User: The target is a bacterial short-chain dehydrogenase: MYEDFGEILINGGNRGLGLGFVKQLLSQAPQKIFATYRSAETAKELLELATNNPRVLIPILADSTCEEDVSNVAKMVSQETNKLDLVINCVGYLHNAEHGPEKSLRQINANQLLESAKMNALPTLLLAKYFQKLLKHDQPSVFSAISA

The starting antibody Fv, with each chain numbered sequentially, is: VH: QVQLVQSGAEVKKPGASVKVSCKASGYTSRFPLLSWVRQAPGQGIEWMGWINANVDHKNYAQKVQGRVTMTTDRSTSTAYMDLRSLRSDDTAVYYCAREVRIPGPSKGRRVPELVWGQGTTVTVSS VL: DVVMTQSPLSLPVTLGQPASISCRSSQSLLRGNRNNFLNWFQQRPGQSPRRLIYKVSIRDSGVPDRFSGSGSGTDFTLKISRVEAEDVGFYYCMQGYGSSDTFGGGTKVEIK

Backbone model:
């Protein structure tokens, strides 16, 4: 199944599961992998992979919680390809809970909980919005979201 | 339409440096892989390197490694190739090139086109 | 480094006849089950190069359909089905497999 994906977008490709997907998919000889990252400071390994695969692995600086950034990524991708076969979101917004893992539920009000739920879904929703057209073609395509 | 306009011809002595510019006009993406090649008189085409202007990420041919620096200036849409410690065998026409996507025959579909600069002749002689 | 070898180096042709240029790489350009890093270029006298074919067989924008590319692995071919006077010039293959690009030595096409 994954062996047939030629044009791929990985949102959050610079570390963790996203970087793992980039490495795994590179071994399968795709046509293009577009991989987003938020800062060069945390993307050294991704950028090194791109040096060794410059026409396959295309890093893109973007904040996927920013609608303008996601719109611009879609524009950039559409300038390099007419379609995408696979989109994986590896970015979650769980870091909105800066209060640490044991800030008790007793301290969370309804507005904070609603805000956290909205922001956890926002990158996935923005990707779905701006990449639907690229995913729409006569070959099989997959959109997948992975949250932390 | 996208055009790449390069700086004019240069005559240099051995040991000097040259800096060739390549200015993009028309459609430009925020995401160009820009390549530099050269062609010595009567010879084939030799790749010199590429730069990803979006992230200032680059790679150079081994033959010129250590003598070449490729940079971009996004505010002027201009790329530069700086070649130092010139030798007579650096005499060549230097080209920049980048891939762009232009409107295709089907509406809403874009097709690739590789656009070249007009070339910059660099002559290195004593 | 991947070495690209072209043949013939010189190809005199008759107008209206087919022409064929071969390119061989020193290592396979096959990534998985796909050959997608082989290009063909045309350079007319005194002009910048022009890409004709990318990904082995796909014509670049504005390239006439008399040009076709084929091949796999290490062996690739550019064909001109009916040579026209404007087809005179040099033809180069190029690979972009790894972090660097390499060009073939070129084939001169001329009308005999």
């Amino acid at each position: 199944m994954y062996e047939d994906f030629g044009e791929i977008l990985i949102n959050g490709g610079n570390r963790g599961l996203g970087l793992g997907f980039v490495k795994q998919l590179l071994s399968q000889a795709p046509q293009k992998i577009f991989a987003t990252y938020r800062s060069a400071e945390t993307a050294k390994e991704l950028l090194e992979l791109a040096t060794n695969n410059p026409r396959v692995l295309i890093p893109i600086l973007a904040d996927s919680t920013c609608e303008e950034d996601v719109s611009n990524v879609a524009k950039m991708v559409s300038q390099e390809t007419n379609k995408l076969d696979l989109v994986i979101n590896c970015v979650g917004y769980l870091h909105n809970a800066e209060h640490g893992p044991e800030k008790s539920l007793r301290q969370i009000n309804a507005n904070q909980l609603l805000e956290s739920a909205k922001m956890n879904a926002l990158p996935t929703l923005l990707l779905a919005k701006y990449f639907q057209k690229l995913l729409k073609h006569d070959q099989p395509s997959v959109f997948s979201a992975i949250s932390a | 339409q996208v055009q790449l306009v390069q700086s004019g011809a240069e005559v240099k002595k051995p040991g000097a440096s040259v800096k060739v510019s390549c200015k993009a006009s028309g459609y430009t993406s925020r995401f160009p892989l820009l390549s530099w090649v050269r062609q010595a008189p009567g010879q084939g085409i030799e790749w010199m390197g590429w730069i990803n202007a979006n992230v200032d990420h680059k790679n150079y041919a081994q033959k010129v490694q250590g003598r070449v620096t490729m940079t971009t200036d996004r505010s002027t849409s201009t790329a530069y190739m700086d070649l130092r410690s010139l030798r007579s065998d650096d005499t060549a026409v230097y080209y920049c090139a980048r891939e762009v996507r232009i409107p295709g025959p089907s509406k809403g579909r874009r097709v690739p086109e590789l656009v070249w600069g007009q070339g910059t002749t660099v002559t290195v002689s004593s | 480094d991947v070495v690209m070898t072209q043949s013939p180096l010189s190809l005199p042709v008759t107008l209206g006849q087919p022409a064929s240029i071969s390119c061989r790489s020193s290592q396979s350009l096959l990534r998985g089950n796909r050959n997608n890093f082989l290009n063909w270029f045309q350079q007319r006298p005194g002009q910048s190069p022009r890409r004709l074919i990318y990904k082995v067989s796909i014509r670049d924008s504005g390239v006439p359909d008399r040009f076709s590319g084929s091949g796999s692995g290490t062996d690739f071919t550019l064909k001109i089905s009916r040579v026209e006077a404007e087809d005179v010039g040099f033809y180069y293959c190029m690979q972009g497999y790894g972090s660097s690009d390499t060009f073939g030595g070129g084939t001169k096409v001329e009308i005999k």

All structures and binding effects here are inferred by computation rather than observed.

Would heavy L33F strengthen the antibody's grip on the target?

Advisor: No, it is predicted to weaken the grip. Heavy L33, in CDR-H1, rests against target R55, and with phenylalanine there is no reliable bound arrangement. The larger, rigid ring may not fit where leucine does.

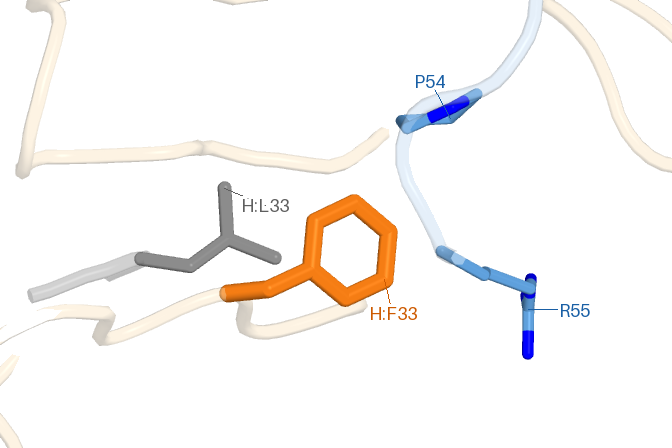
Heavy L33F, with the old side chain in gray, the new one in orange, and target P54 and R55 in blue. In every panel, a dashed line is a polar contact in that particular model; the description keeps to bonds found in a majority of the models.

User: Does light R31F outperform the current lead at binding?

Advisor: No, it is expected to underperform. Light R31, in CDR-L1, touches target A29 and hydrogen-bonds to target N53, while the candidate cannot be placed with confidence. Phenylalanine offers bulk but cannot make that hydrogen bond, which may explain the loss.

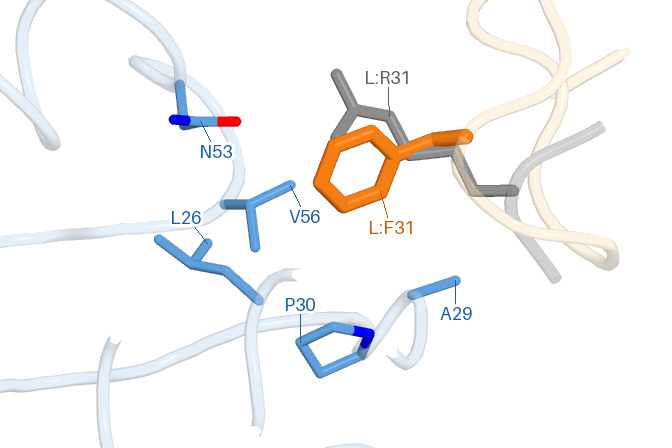
Light R31F with target L26, A29, P30, N53 and V56.

User: How would you categorise heavy S35Q: affinity-enhancing, affinity-reducing or affinity-neutral?

Advisor: Affinity-reducing, by prediction. Heavy S35, in CDR-H1, only grazes target R55, and glutamine leaves the binding geometry uncertain. So faint a contact explains little, though a longer side chain could crowd its neighbours.

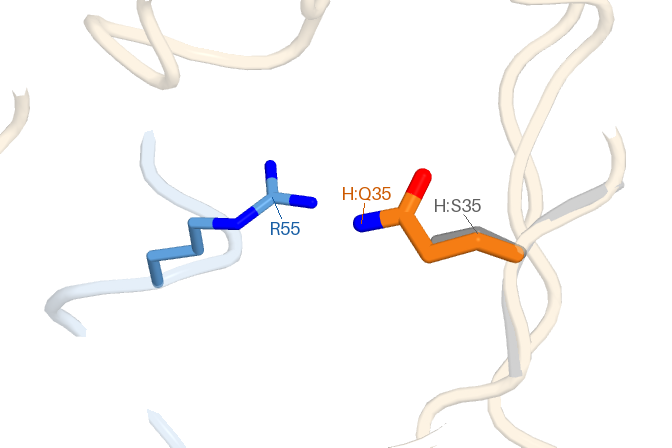
Heavy S35Q, overlaid on the earlier pose, with target R55.

User: Would light D101W tighten binding?

Advisor: No, modelled binding weakens. Light D101, in CDR-L3, forms a salt bridge with target R55, and the tryptophan candidate finds no convincing fit. A large neutral ring probably makes a poor substitute for the charge that pairs with this arginine.

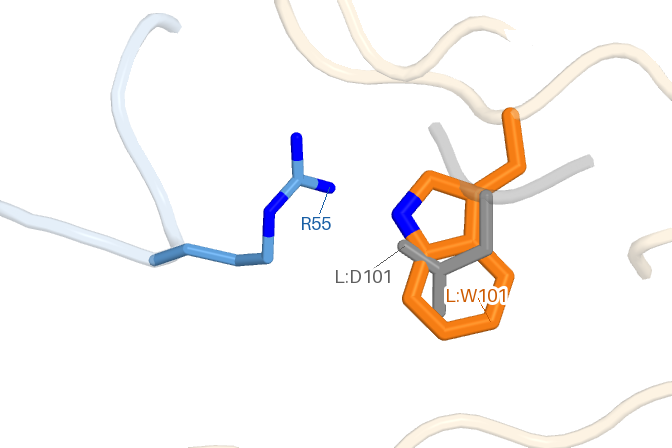
Light D101W with target R55.

User: Does heavy F31E bind better than the current lead?

Advisor: No, it is predicted to bind worse. Heavy F31, in CDR-H1, nestles against target F34, I58, I60, M76 and E80. With glutamate, no dependable complex emerges. A negative charge is likely unwelcome on this largely hydrophobic patch, especially beside target E80.

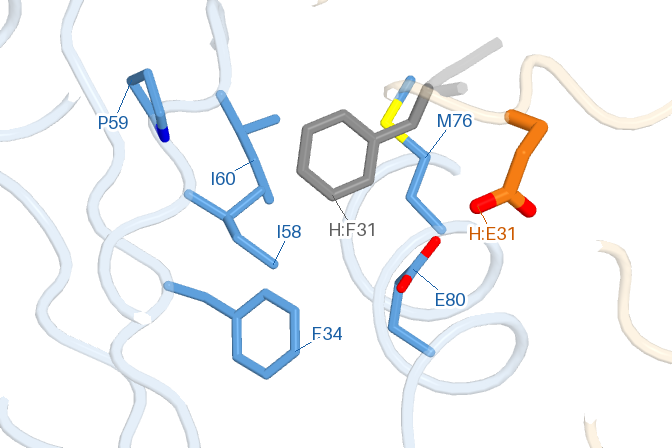
Heavy F31E, overlaid on the earlier pose, with target F34, I58, P59, I60, M76 and E80.

User: Is heavy V55D enhancing, reducing or neutral for affinity?

Advisor: It reduces computed affinity. Heavy V55, in CDR-H2, lies against target Y37 and P59, whereas the candidate's placement is unresolved. Aspartate would presumably have to shed water against these rings with no opposite charge to compensate.

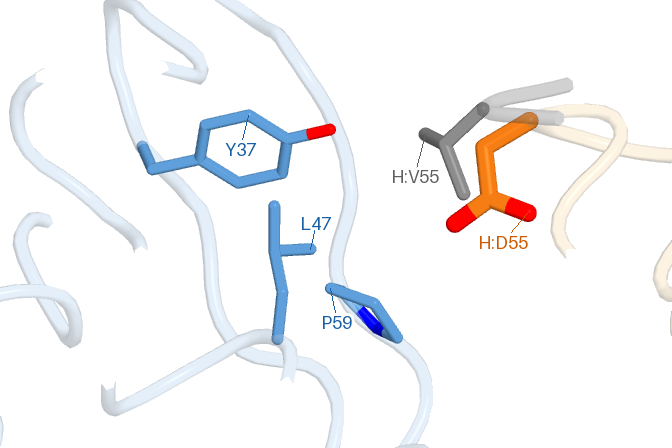
Heavy V55D with target Y37, L47 and P59.

User: Would light R31S give a firmer hold?

Advisor: No, the predicted hold is weaker. Light R31 reaches target A29 and N53, but the serine candidate has no well-defined position on the target. Since phenylalanine also falls short, this site may need arginine's combination of reach and polar chemistry.

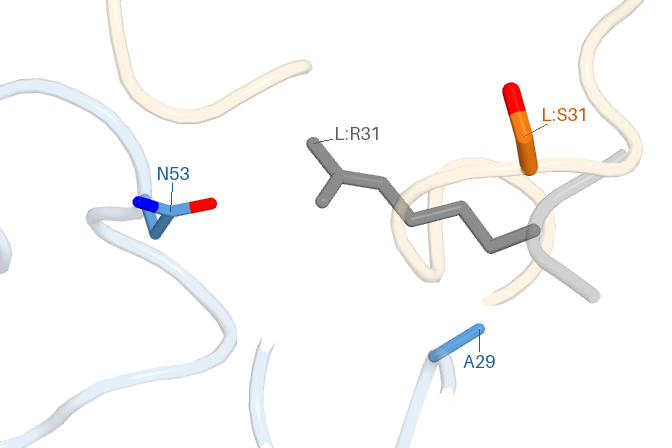
Light R31S, overlaid on the earlier pose, with target A29 and N53.

User: Does heavy R109Y outperform the current lead?

Advisor: No, they are predicted to perform alike. Heavy R109, in CDR-H3, just brushes target N82, and tyrosine contacts it more fully. Elsewhere, heavy R98 gains a salt bridge with target E80, while heavy F31 loses touch with target F34. These changes may offset each other, and the mutation is not kept.

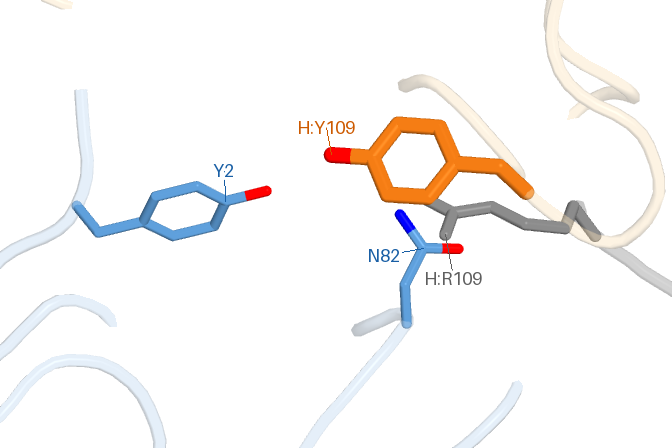
Heavy R109Y with target Y2 and N82.

User: Which affinity category does light D101P fall into?

Advisor: The prediction is affinity-reducing. Proline cannot keep the aspartate's salt bridge to target R55, and no trustworthy pose results. It may also distort the loop, but the missing negative charge is what it shares with tryptophan.

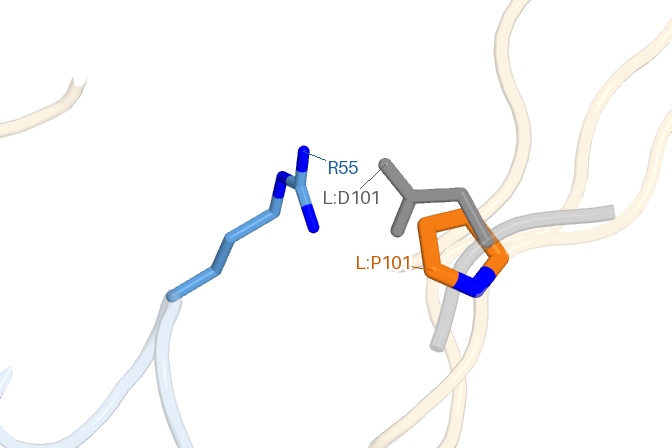
Light D101P, overlaid on the earlier pose, with target R55.

User: Would heavy H57L strengthen the grip?

Advisor: Yes, predicted binding strengthens greatly, and this candidate becomes the current lead. Heavy H57, in CDR-H2, contacts the target's helical residues L47, A50 and T51, hydrogen-bonding to T51 and the L47 backbone. Leucine keeps only the contact with A50.

Elsewhere, heavy R101 trades a hydrogen bond to the target E80 backbone for a salt bridge with target E7. Heavy V55 leaves target Y37, and heavy R110 loses its backbone hydrogen bond to target N82. The contacts alone do not explain so large a gain. Leucine may be cheaper to bury against alanine, or may let the antibody settle more favorably.

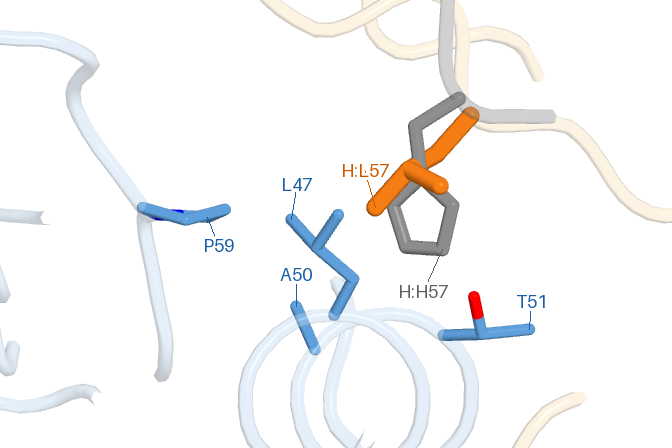
Heavy H57L with target L47, A50, T51 and P59.

User: Does adding heavy G108L beat the current lead?

Advisor: No, their modelled binding is similar. Glycine and leucine at this CDR-H3 position both only skim target N82, so the added side chain seems to find little to hold. Light F37 gains a contact with target R55, but the lead is unchanged.

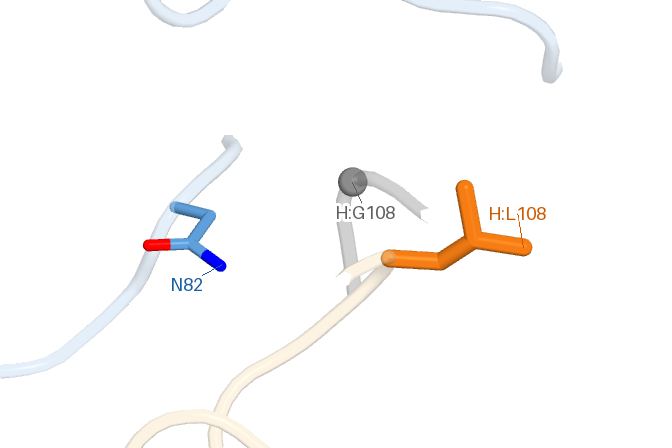
Heavy G108L with target N82.

User: How would you classify heavy F31M?

Advisor: Affinity-neutral in the predictions, so phenylalanine stays. Methionine retains target I58, M76 and E80 but gives up F34 and I60. Heavy R101 swaps its salt bridge with target E7 for a hydrogen bond to the target E80 backbone, and heavy R110 exchanges packing against target N82 for a backbone hydrogen bond to it. Set beside the glutamate result, this suggests that hydrophobic bulk matters more here than an aromatic ring.

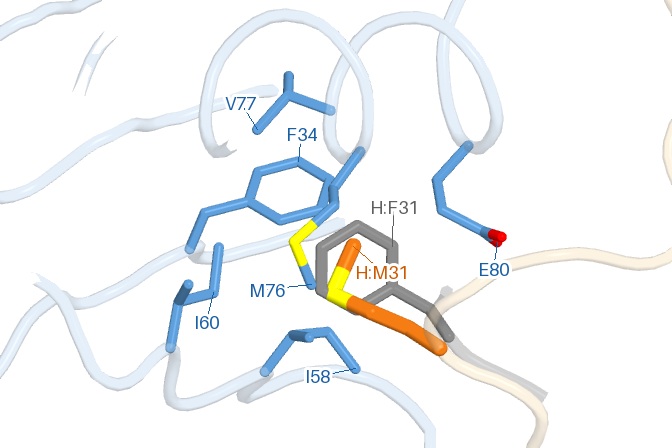
Heavy F31M with target F34, I58, I60, M76, V77 and E80.

User: Would light Y97F improve binding?

Advisor: No, expected binding stays roughly where it is, and the mutation is dropped. Light Y97, in CDR-L3, scarcely reaches target N52, and phenylalanine makes no consistent target contact. The hydroxyl appears to contribute little.

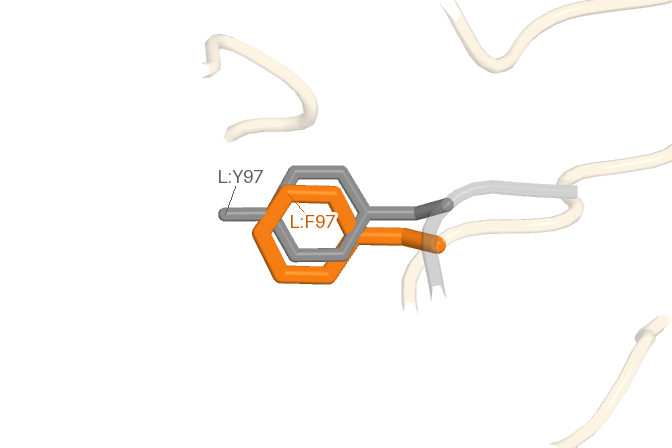
Light Y97F, with no target residue near enough to be drawn.

User: Does light S99G outperform the current lead?

Advisor: Yes, it is predicted to outperform, and it becomes the new lead. Light S99, in CDR-L3, sits against target T51, whereas glycine makes a backbone-to-backbone hydrogen bond with target N52. The backbones of heavy R30 and F31 also gain hydrogen bonds to target E80, while heavy R110 loses its packing against target N82. Glycine's small size and flexibility may let the loop present its backbone more closely.

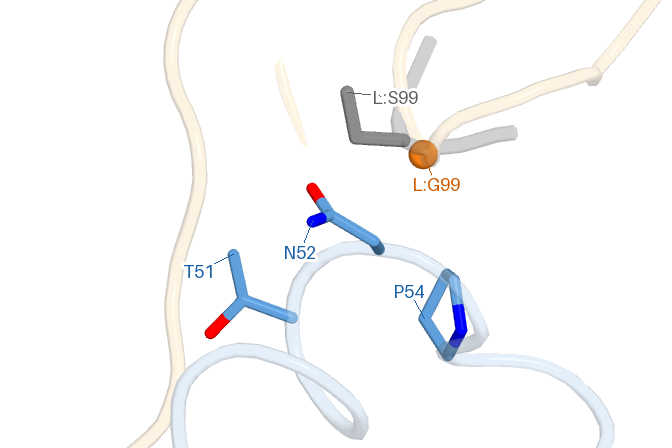
Light S99G with target T51, N52 and P54.

User: Which design is best overall?

Advisor: The one carrying heavy H57L and light S99G. It is predicted to bind far better than the starting antibody, with a confidently modelled interface.

Its sequence is: VH: QVQLVQSGAEVKKPGASVKVSCKASGYTSRFPLLSWVRQAPGQGIEWMGWINANVDLKNYAQKVQGRVTMTTDRSTSTAYMDLRSLRSDDTAVYYCAREVRIPGPSKGRRVPELVWGQGTTVTVSS VL: DVVMTQSPLSLPVTLGQPASISCRSSQSLLRGNRNNFLNWFQQRPGQSPRRLIYKVSIRDSGVPDRFSGSGSGTDFTLKISRVEAEDVGFYYCMQGYGGSDTFGGGTKVEIK

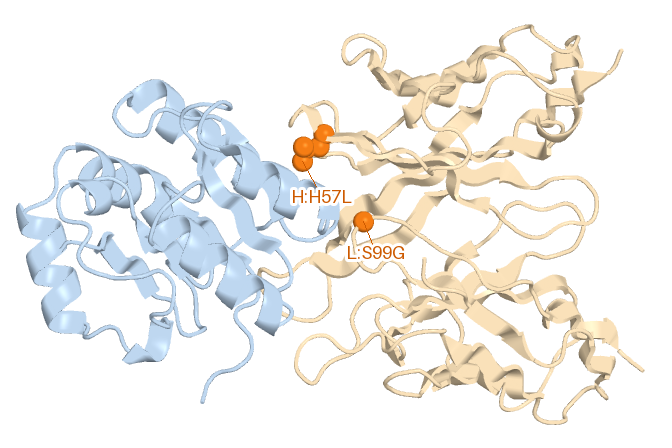
The whole final complex, with the target in pale blue, the antibody in pale orange, and heavy H57L and light S99G marked by orange spheres.

User: What does this target want from a binder?

Advisor: The predictions favor a hydrophobic centre with specific polar contacts around it. Heavy position 31 suits a large nonpolar side chain, phenylalanine or methionine, against target I58 and M76. In CDR-H2, they favor heavy V55 on target P59 and especially heavy L57, which in the final design touches target A50 and P59. Heavy L33 fits beside target P54 and R55.

On the light chain, they favor D101 for its salt bridge to target R55, R31 for its hydrogen bond to target N53, and G99 for its backbone bond to target N52. The final model also pairs heavy R101, heavy R109 and light R34 with target E7, D85 and D4, respectively, though no candidate isolates the value of those salt bridges.

The predictions argue against acidic residues at heavy 31 or 55, extra bulk at heavy 33 or 35, and giving up light R31 or D101. The mutations tried at the weakly contacting heavy 108, heavy 109 and light 97 leave expected binding about the same.